# Fitting a helical minibinder to a Nocardia WXG100 protein

A lone tryptophan sits in a loop between the helices of the target, a WXG100 family type VII secretion protein from Nocardia. It marks one end of a long, largely hydrophobic surface, along which an 83-residue minibinder laid its two helices. All structures and binding outcomes described here were predicted by computer, and none was measured.

Target sequence: MVDRVEVDPDQLERASVVTQELSDSVQGVGDRLRSRLEGLEDESNGQPWGDDTFGSKFVNGEDNNGYGTSKPNLLDGVDGISGTFNSFAVGQRDAVNELRSMDEQF

Starting binder: DSIKEDIIVRIILSIWYEAVIEIFEIADKLEKIIKELKKMFSDDKHKELKKKFDELKKELEENPDKAKEINDNFVENYKKLKE

Predicted starting complex, target first:
Amino acid sequence: MVDRVEVDPDQLERASVVTQELSDSVQGVGDRLRSRLEGLEDESNGQPWGDDTFGSKFVNGEDNNGYGTSKPNLLDGVDGISGTFNSFAVGQRDAVNELRSMDEQF
Amino acid sequence: DSIKEDIIVRIILSIWYEAVIEIFEIADKLEKIIKELKKMFSDDKHKELKKKFDELKKELEENPDKAKEINDNFVENYKKLKE
Repeated sequence: MVDRVEVDPDQLERASVVTQELSDSVQGVGDRLRSRLEGLEDESNGQPWGDDTFGSKFVNGEDNNGYGTSKPNLLDGVDGISGTFNSFAVGQRDAVNELRSMDEQF
Repeated sequence: DSIKEDIIVRIILSIWYEAVIEIFEIADKLEKIIKELKKMFSDDKHKELKKKFDELKKELEENPDKAKEINDNFVENYKKLKE
């Protein structure tokens, strides 16, 4: 019979800290992406790619898949990923609290 | 001329691609943590915690897949622009 592995609340708590750091890192990626793209856009009245056929196709694409739609969708997606990672970290913390309450047994 | 416009678009794509790679690298680290946590909860006495983590793992997979879809569509648009 395989020996049972008991959940170590200290190990789970350390994992929750790392998970939260990963959530913060994803948010940092999103923040840097937004800042760098906005910096480039500001150089030419928001249209450094131009307003000719080339620029119009870059921004609009063929099926609403150009930069104008893709940028906000990716940034929203990054926010969603960061939120999901935070939910994991909160869930890990909740499990730590529950396990430590069991040890107090009343 | 379109040379300047092409250069700035290439810079945008580089910044964009770097961000997407970083996101996937971070997601891989979390997946490793989830795998280790599931080993801790393999026994039946922690079924509710295991179920909670399985639900969160499903959400984790959904969000990076959305980011990949957005990136793939944007890259495909850029390839057509270069044609």

Each step mutated the working design, meaning the best binder found up to that point, and only an improvement replaced it.

## Step 1: E18→V/L56→A

The E18→V/L56→A form was predicted to perform far worse than the working design. Binder E18 had formed a salt bridge with target R36, while L56 had rested against target F88. The variant could not be placed reliably, so the lost charge and the shortened side chain both remained possible causes.

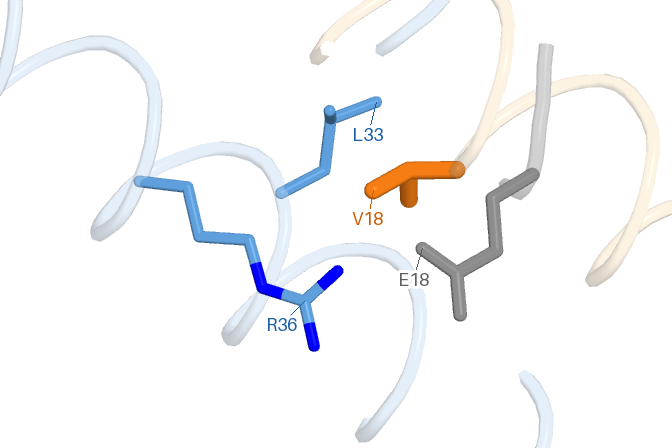
E18→V beside target L33 and R36, with the old side chain gray, the new one orange and target residues blue. The close-ups each come from a single predicted structure, whose polar contacts are dashed; a bond that most other predictions lack is treated as absent in the text.

## Step 2: I12→R/I33→M

The effect of I12→R/I33→M was to reduce predicted binding sharply. Binder I12 had nestled among target L37, W49, F58 and Y67, and I33 had met target V18. No dependable complex emerged, but burying a charged arginine in that hydrophobic pocket was a likely problem.

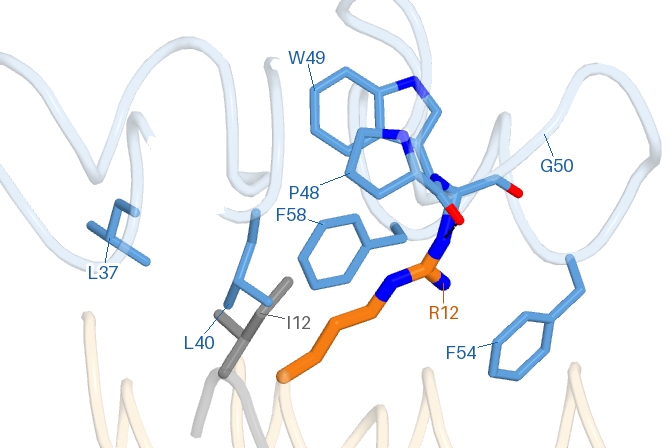
I12→R among target L37, L40, W49, F54 and F58.

## Step 3: I12→R/E18→P

With I12→R/E18→P, the modelled complex seemed far more loosely bound, and its arrangement was uncertain. Arginine again replaced the pocket isoleucine, while proline removed the charge that had paired with target R36. Proline, which lacks a backbone amide hydrogen, may also have disrupted the binder's first helix.

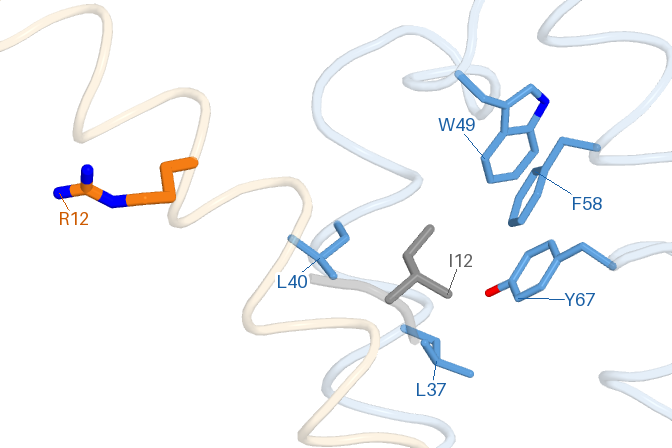
I12→R laid onto the earlier design's pose, near target L37, L40, W49, F58 and Y67.

## Step 4: E22→N/N77→D

The E22→N/N77→D form fared far worse than the working design in the prediction. Binder E22 had touched target V29 and paired with target R32; N77 had lain against target N65. Losing the salt bridge or adding an acid near target E62 could have hurt, but there was no trustworthy structure to decide the matter.

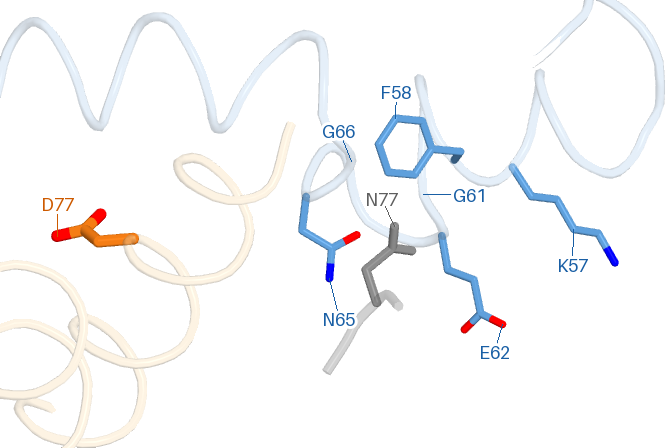
N77→D superimposed on the earlier design's pose, near target K57, E62 and N65.

## Step 5: L49→M/K57→R

In essence, L49→M/K57→R left predicted binding as it was. Binder residue 49 exchanged its contact with target A95 for a glancing one with F88, and binder residue 57 had no steady partner in either form. Both positions appeared to tolerate these conservative mutations, which were not kept.

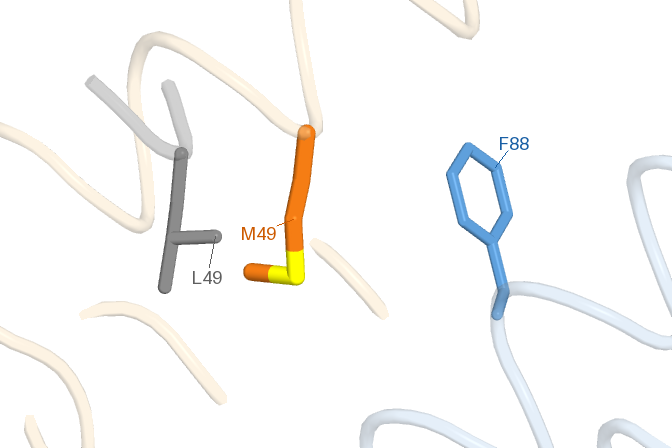
L49→M near target F88, with the old binder laid onto the new pose.

## Step 6: L30→I/F74→H

With L30→I/F74→H, the computed complex seemed much more loosely bound. Binder L30 had reached target T19, L22, F85 and F88, whereas isoleucine retained only F85. Histidine met target F54 but gave up the phenylalanine's contacts with target F58, G66, Y67 and S70. Earlier branching at one site and a smaller, polar ring at the other could each have spoiled the fit.

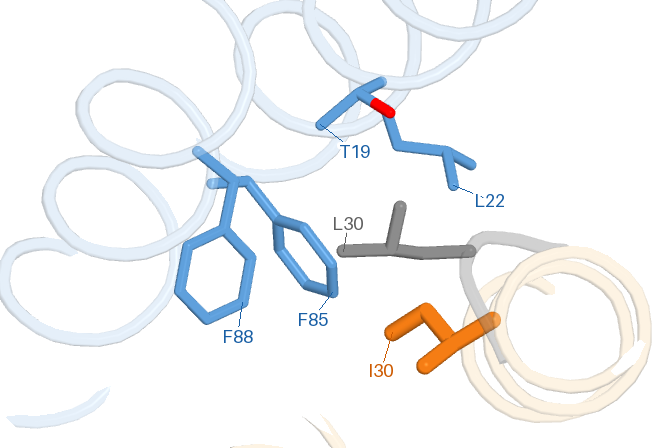
L30→I beside target T19, L22, F85 and F88.

## Step 7: I33→T/L81→K

Against the target, the I33→T/L81→K form was expected to perform far worse than the working design. Binder I33 had covered target V18, and L81 had lain against target F54, K57 and F58. Both mutations made hydrophobic positions polar, and the lysine might have been repelled by target K57, although the variant's placement was too uncertain to tell.

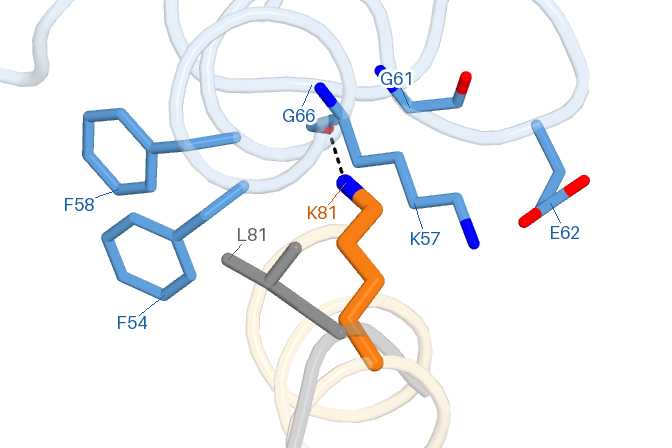
L81→K near target F54, K57, F58 and E62.

## Step 8: E5→Q/I8→A

What E5→Q/I8→A did was boost predicted binding. Binder E5 had held its negative charge close to target D52. Glutamine, similar in size but neutral, hydrogen-bonded to that aspartate and to the backbone of target W49, while A8 preserved the contact with target P48.

Turning repulsion into hydrogen bonding was the most plausible explanation, though neither mutation was tested alone. Both entered the working design.

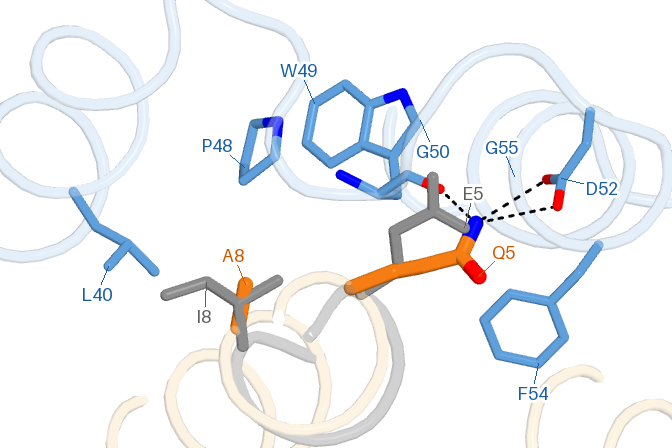
E5→Q/I8→A beside target P48, W49, G50, D52 and F54.

## Step 9: K39→R/L49→T

With K39→R/L49→T, the modelled complex seemed about as tightly bound as before. Binder K39 had only grazed target V5, and arginine found no lasting partner. Threonine brushed target A95, where leucine had engaged both A95 and L99. These contacts appeared dispensable, and the working design stood.

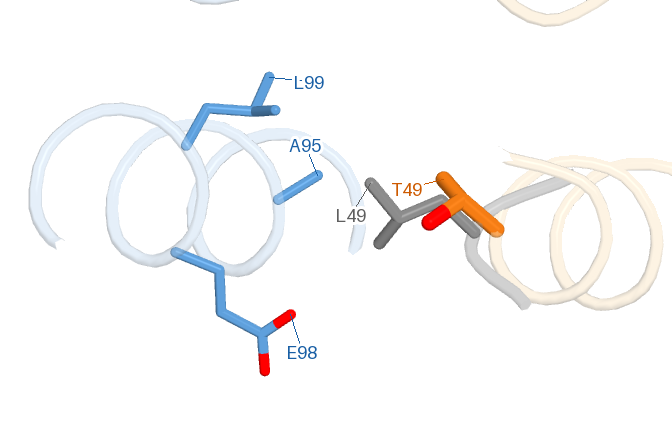
L49→T beside target A95, E98 and L99.

## Step 10: V9→L/L49→A

The V9→L/L49→A form was predicted to perform worse than the working design. Binder L9 still met target W49, F54 and F58, but neighbouring binder I12 lost touch with the tryptophan, and A49 made no steady contact. Since position 49 had shed contacts harmlessly before, crowding by the larger L9 seemed the likelier cause.

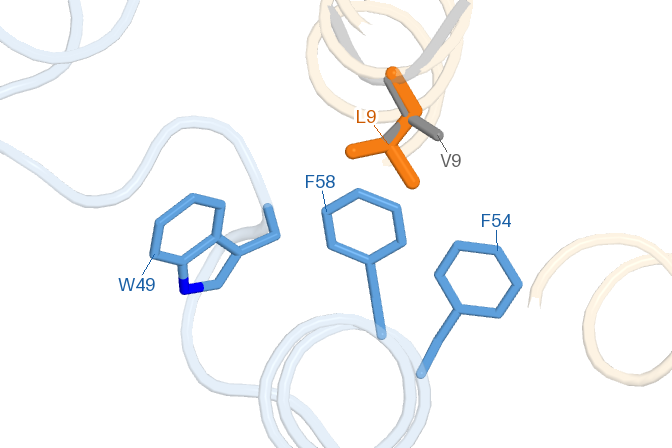
V9→L against target W49, F54 and F58.

## Step 11: I26→L/K29→Q

The net effect of I26→L/K29→Q was to reduce computed binding. Binder residue 26 stayed against target S25 and V26 but lost L22, which binder residue 29 continued to touch. Leucine's different branching may have suited this surface less well, although removing the lysine's charge could also have mattered.

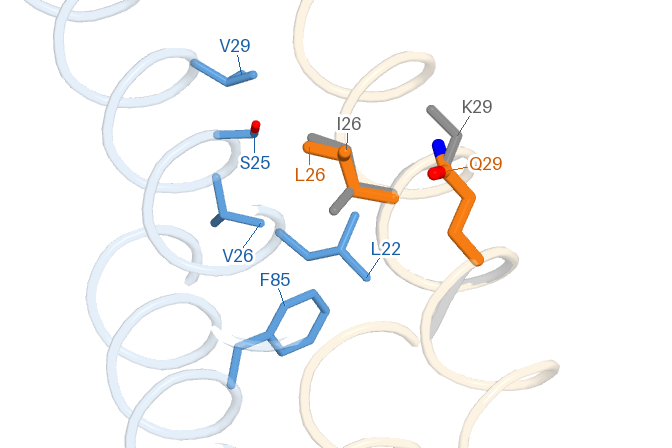
I26→L/K29→Q along target L22, S25, V26, V29 and F85.

## Step 12: I11→T/F53→M

With I11→T/F53→M, the predicted complex seemed more loosely bound. Binder F53 had spread across target F88, G91, Q92 and A95, but methionine reached only F88. A broad ring probably filled the space over the glycine better. Binder T11 still met target L40, though with less hydrophobic surface to offer.

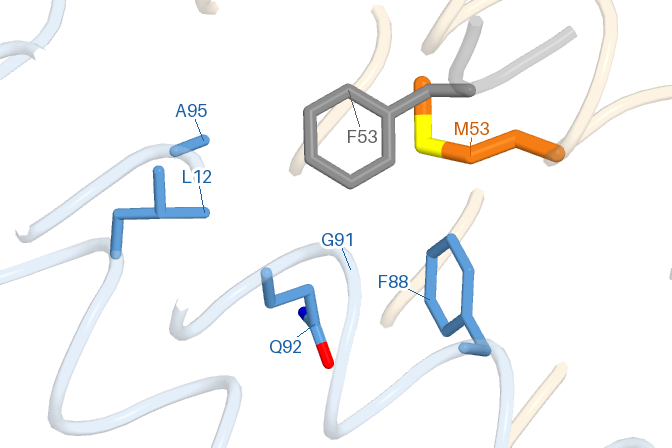
F53→M beside target L12, F88, G91, Q92 and A95.

## Step 13: I15→E/L30→Y

The I15→E/L30→Y form did worse than the working design in the calculation. Binder E15 gained salt bridges with target R32 and R36, but lost the isoleucine's contact with target L37, and binder E18 lost its own bridge to R36. Binder Y30 lay among target T19, L22, F85 and F88, where its bulk or hydroxyl may have been costly. New charge pairs evidently did not guarantee a net gain.

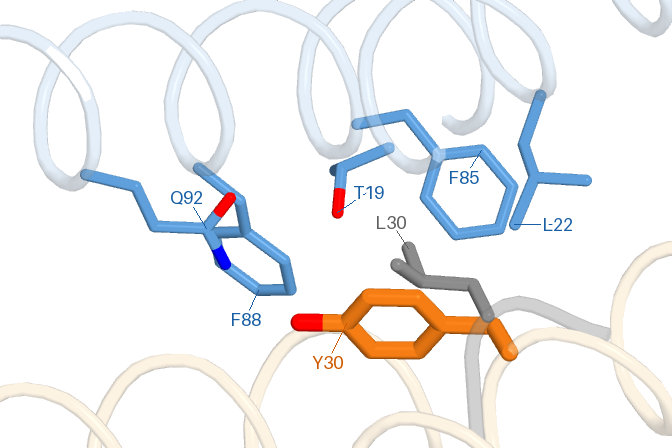
L30→Y among target T19, L22, F85, F88 and Q92.

## Step 14: K39→Q/L49→F

What K39→Q/L49→F did was weaken predicted binding. Binder F49 kept the leucine's partners, target A95 and L99, while Q39 lost only a faint contact with target V5. Far away, binder Y78 parted from target F58. These modest differences did not clearly explain the decline.

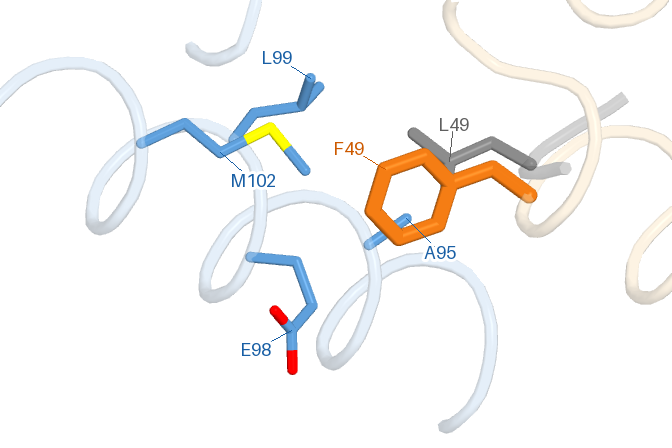
L49→F near target A95, E98, L99 and M102.

## Step 15: F53→V/L81→I

With F53→V/L81→I, the modelled complex seemed less tightly bound. Like methionine earlier, valine at binder position 53 retained target F88 but lost G91, Q92 and A95. Binder I81 preserved the contacts with target F54, K57 and F58, so suspicion fell mainly on the missing aromatic ring.

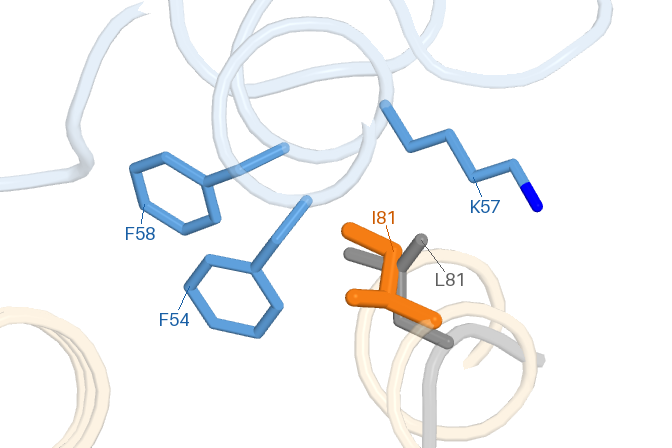
L81→I beside target F54, K57 and F58.

## Step 16: I34→A/N63→Q

The I34→A/N63→Q form was predicted to perform better than the working design, and both mutations were carried forward. Binder A34 only skimmed target F88, which isoleucine had contacted fully. Q63 lay along target G80, I81 and T84, without the asparagine's hydrogen bonds to the G80 backbone and T84.

These local changes did not readily explain the gain. New contacts of binder Q5 with target G50 and binder L13 with target F58 suggested that the binder had settled a little differently.

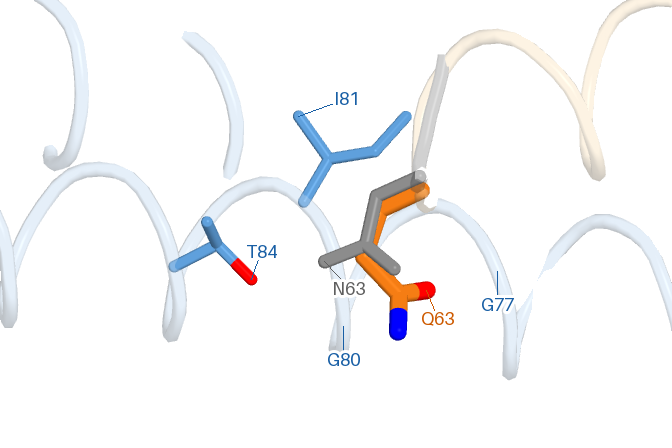
N63→Q beside target G77, G80, I81 and T84.

## Step 17: I12→K/D43→T

The effect of I12→K/D43→T was to cut predicted binding severely, leaving no reliable arrangement. Binder I12 had sat among target L37, L40, W49, F58 and Y67, whereas loop residue D43 had merely brushed the target's N-terminal segment. As with arginine, a charge in the hydrophobic pocket was the probable cause.

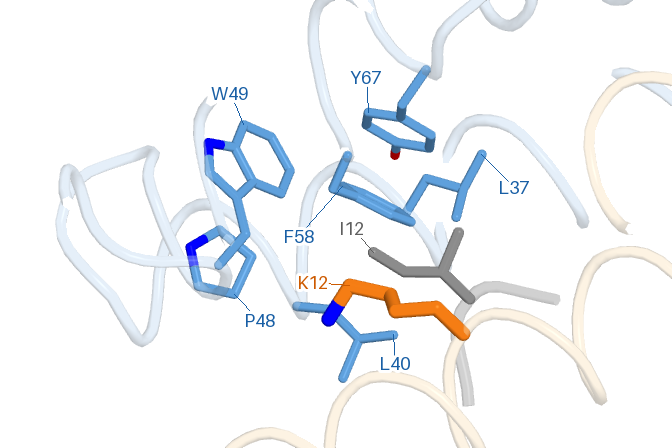
I12→K among target L37, L40, P48, W49, F58 and Y67.

## Step 18: K45→E/L81→I

With K45→E/L81→I, the computed complex seemed about as tightly bound, and the pair was not adopted. Binder E45 came near the like charge of target E6 with little apparent cost, perhaps because both lay in loops. Binder I81 again held target F54, K57 and F58, supporting the inference that F53→V had driven the decline in step 15.

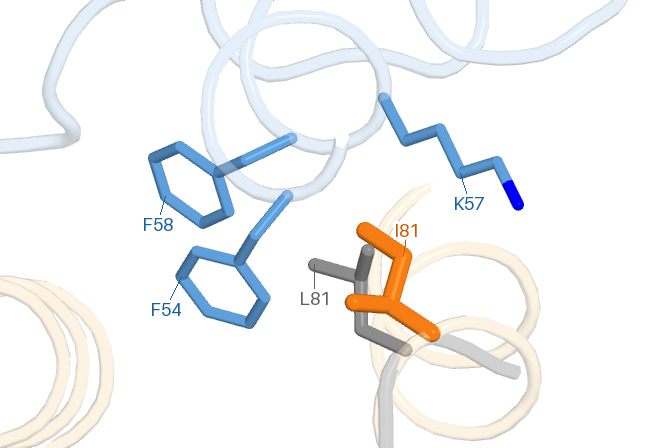
L81→I with target residues F54, K57 and F58.

## Step 19: L30→M/F74→L

The L30→M/F74→L form was expected to perform worse than the working design. Binder M30 maintained the contacts with target T19, L22, F85 and F88. Binder L74, however, kept only target Y67, losing F58, G66 and S70. The absent ring offered the clearer explanation, although methionine's flexibility might have contributed.

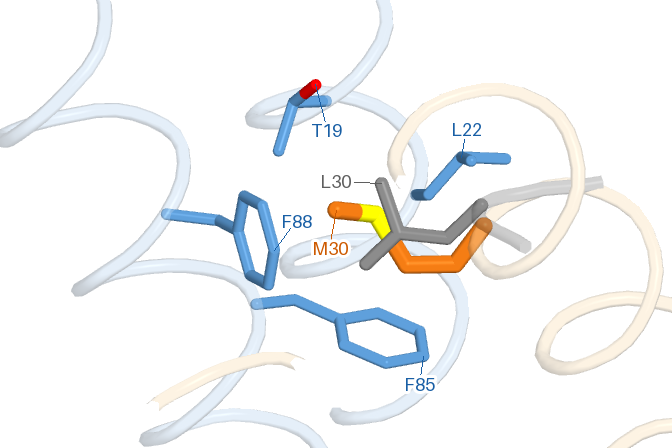
L30→M among target T19, L22, F85 and F88.

## The design carrying E5→Q/I8→A/I34→A/N63→Q

The best design combined the mutations of steps 8 and 16. It was predicted to bind far better than the starting binder, and its interface was modelled with confidence.

Final binder: DSIKQDIAVRIILSIWYEAVIEIFEIADKLEKIAKELKKMFSDDKHKELKKKFDELKKELEEQPDKAKEINDNFVENYKKLKE

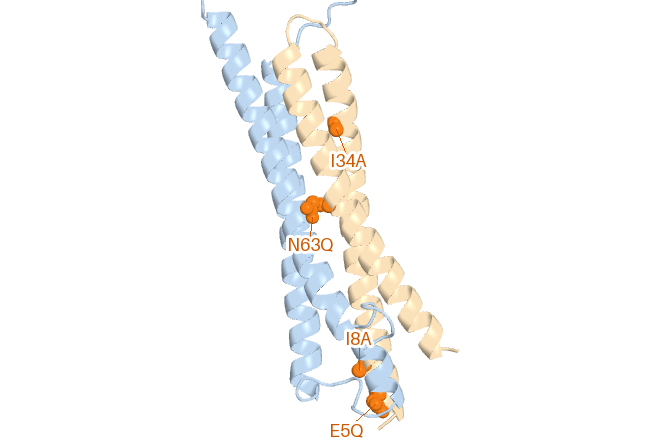
The whole final complex, with the target pale blue, the binder pale orange and side chains that differ from the start as orange spheres.

## What the target wanted from a binder

Around target W49, the predictions favored a neutral hydrogen-bonding glutamine at binder position 5, a compact valine at 9 and a hydrophobic isoleucine at 12. Along the target's helices, they favored binder I26 and L30, phenylalanines at 53 and 74, and leucine or isoleucine at 81, with glutamates at 18 and 22 facing target R36 and R32. Binder A8, A34 and Q63 belonged to improved designs, while position 49 accepted methionine or threonine. Because mutations came in pairs, each individual preference remained an inference.

The predictions argued most consistently against a positive charge at binder position 12 and against replacing the phenylalanines at 53 or 74. They also favored avoiding an acid beside target D52, the loss of the existing bridges to the target's arginines, and polar side chains on its hydrophobic patches.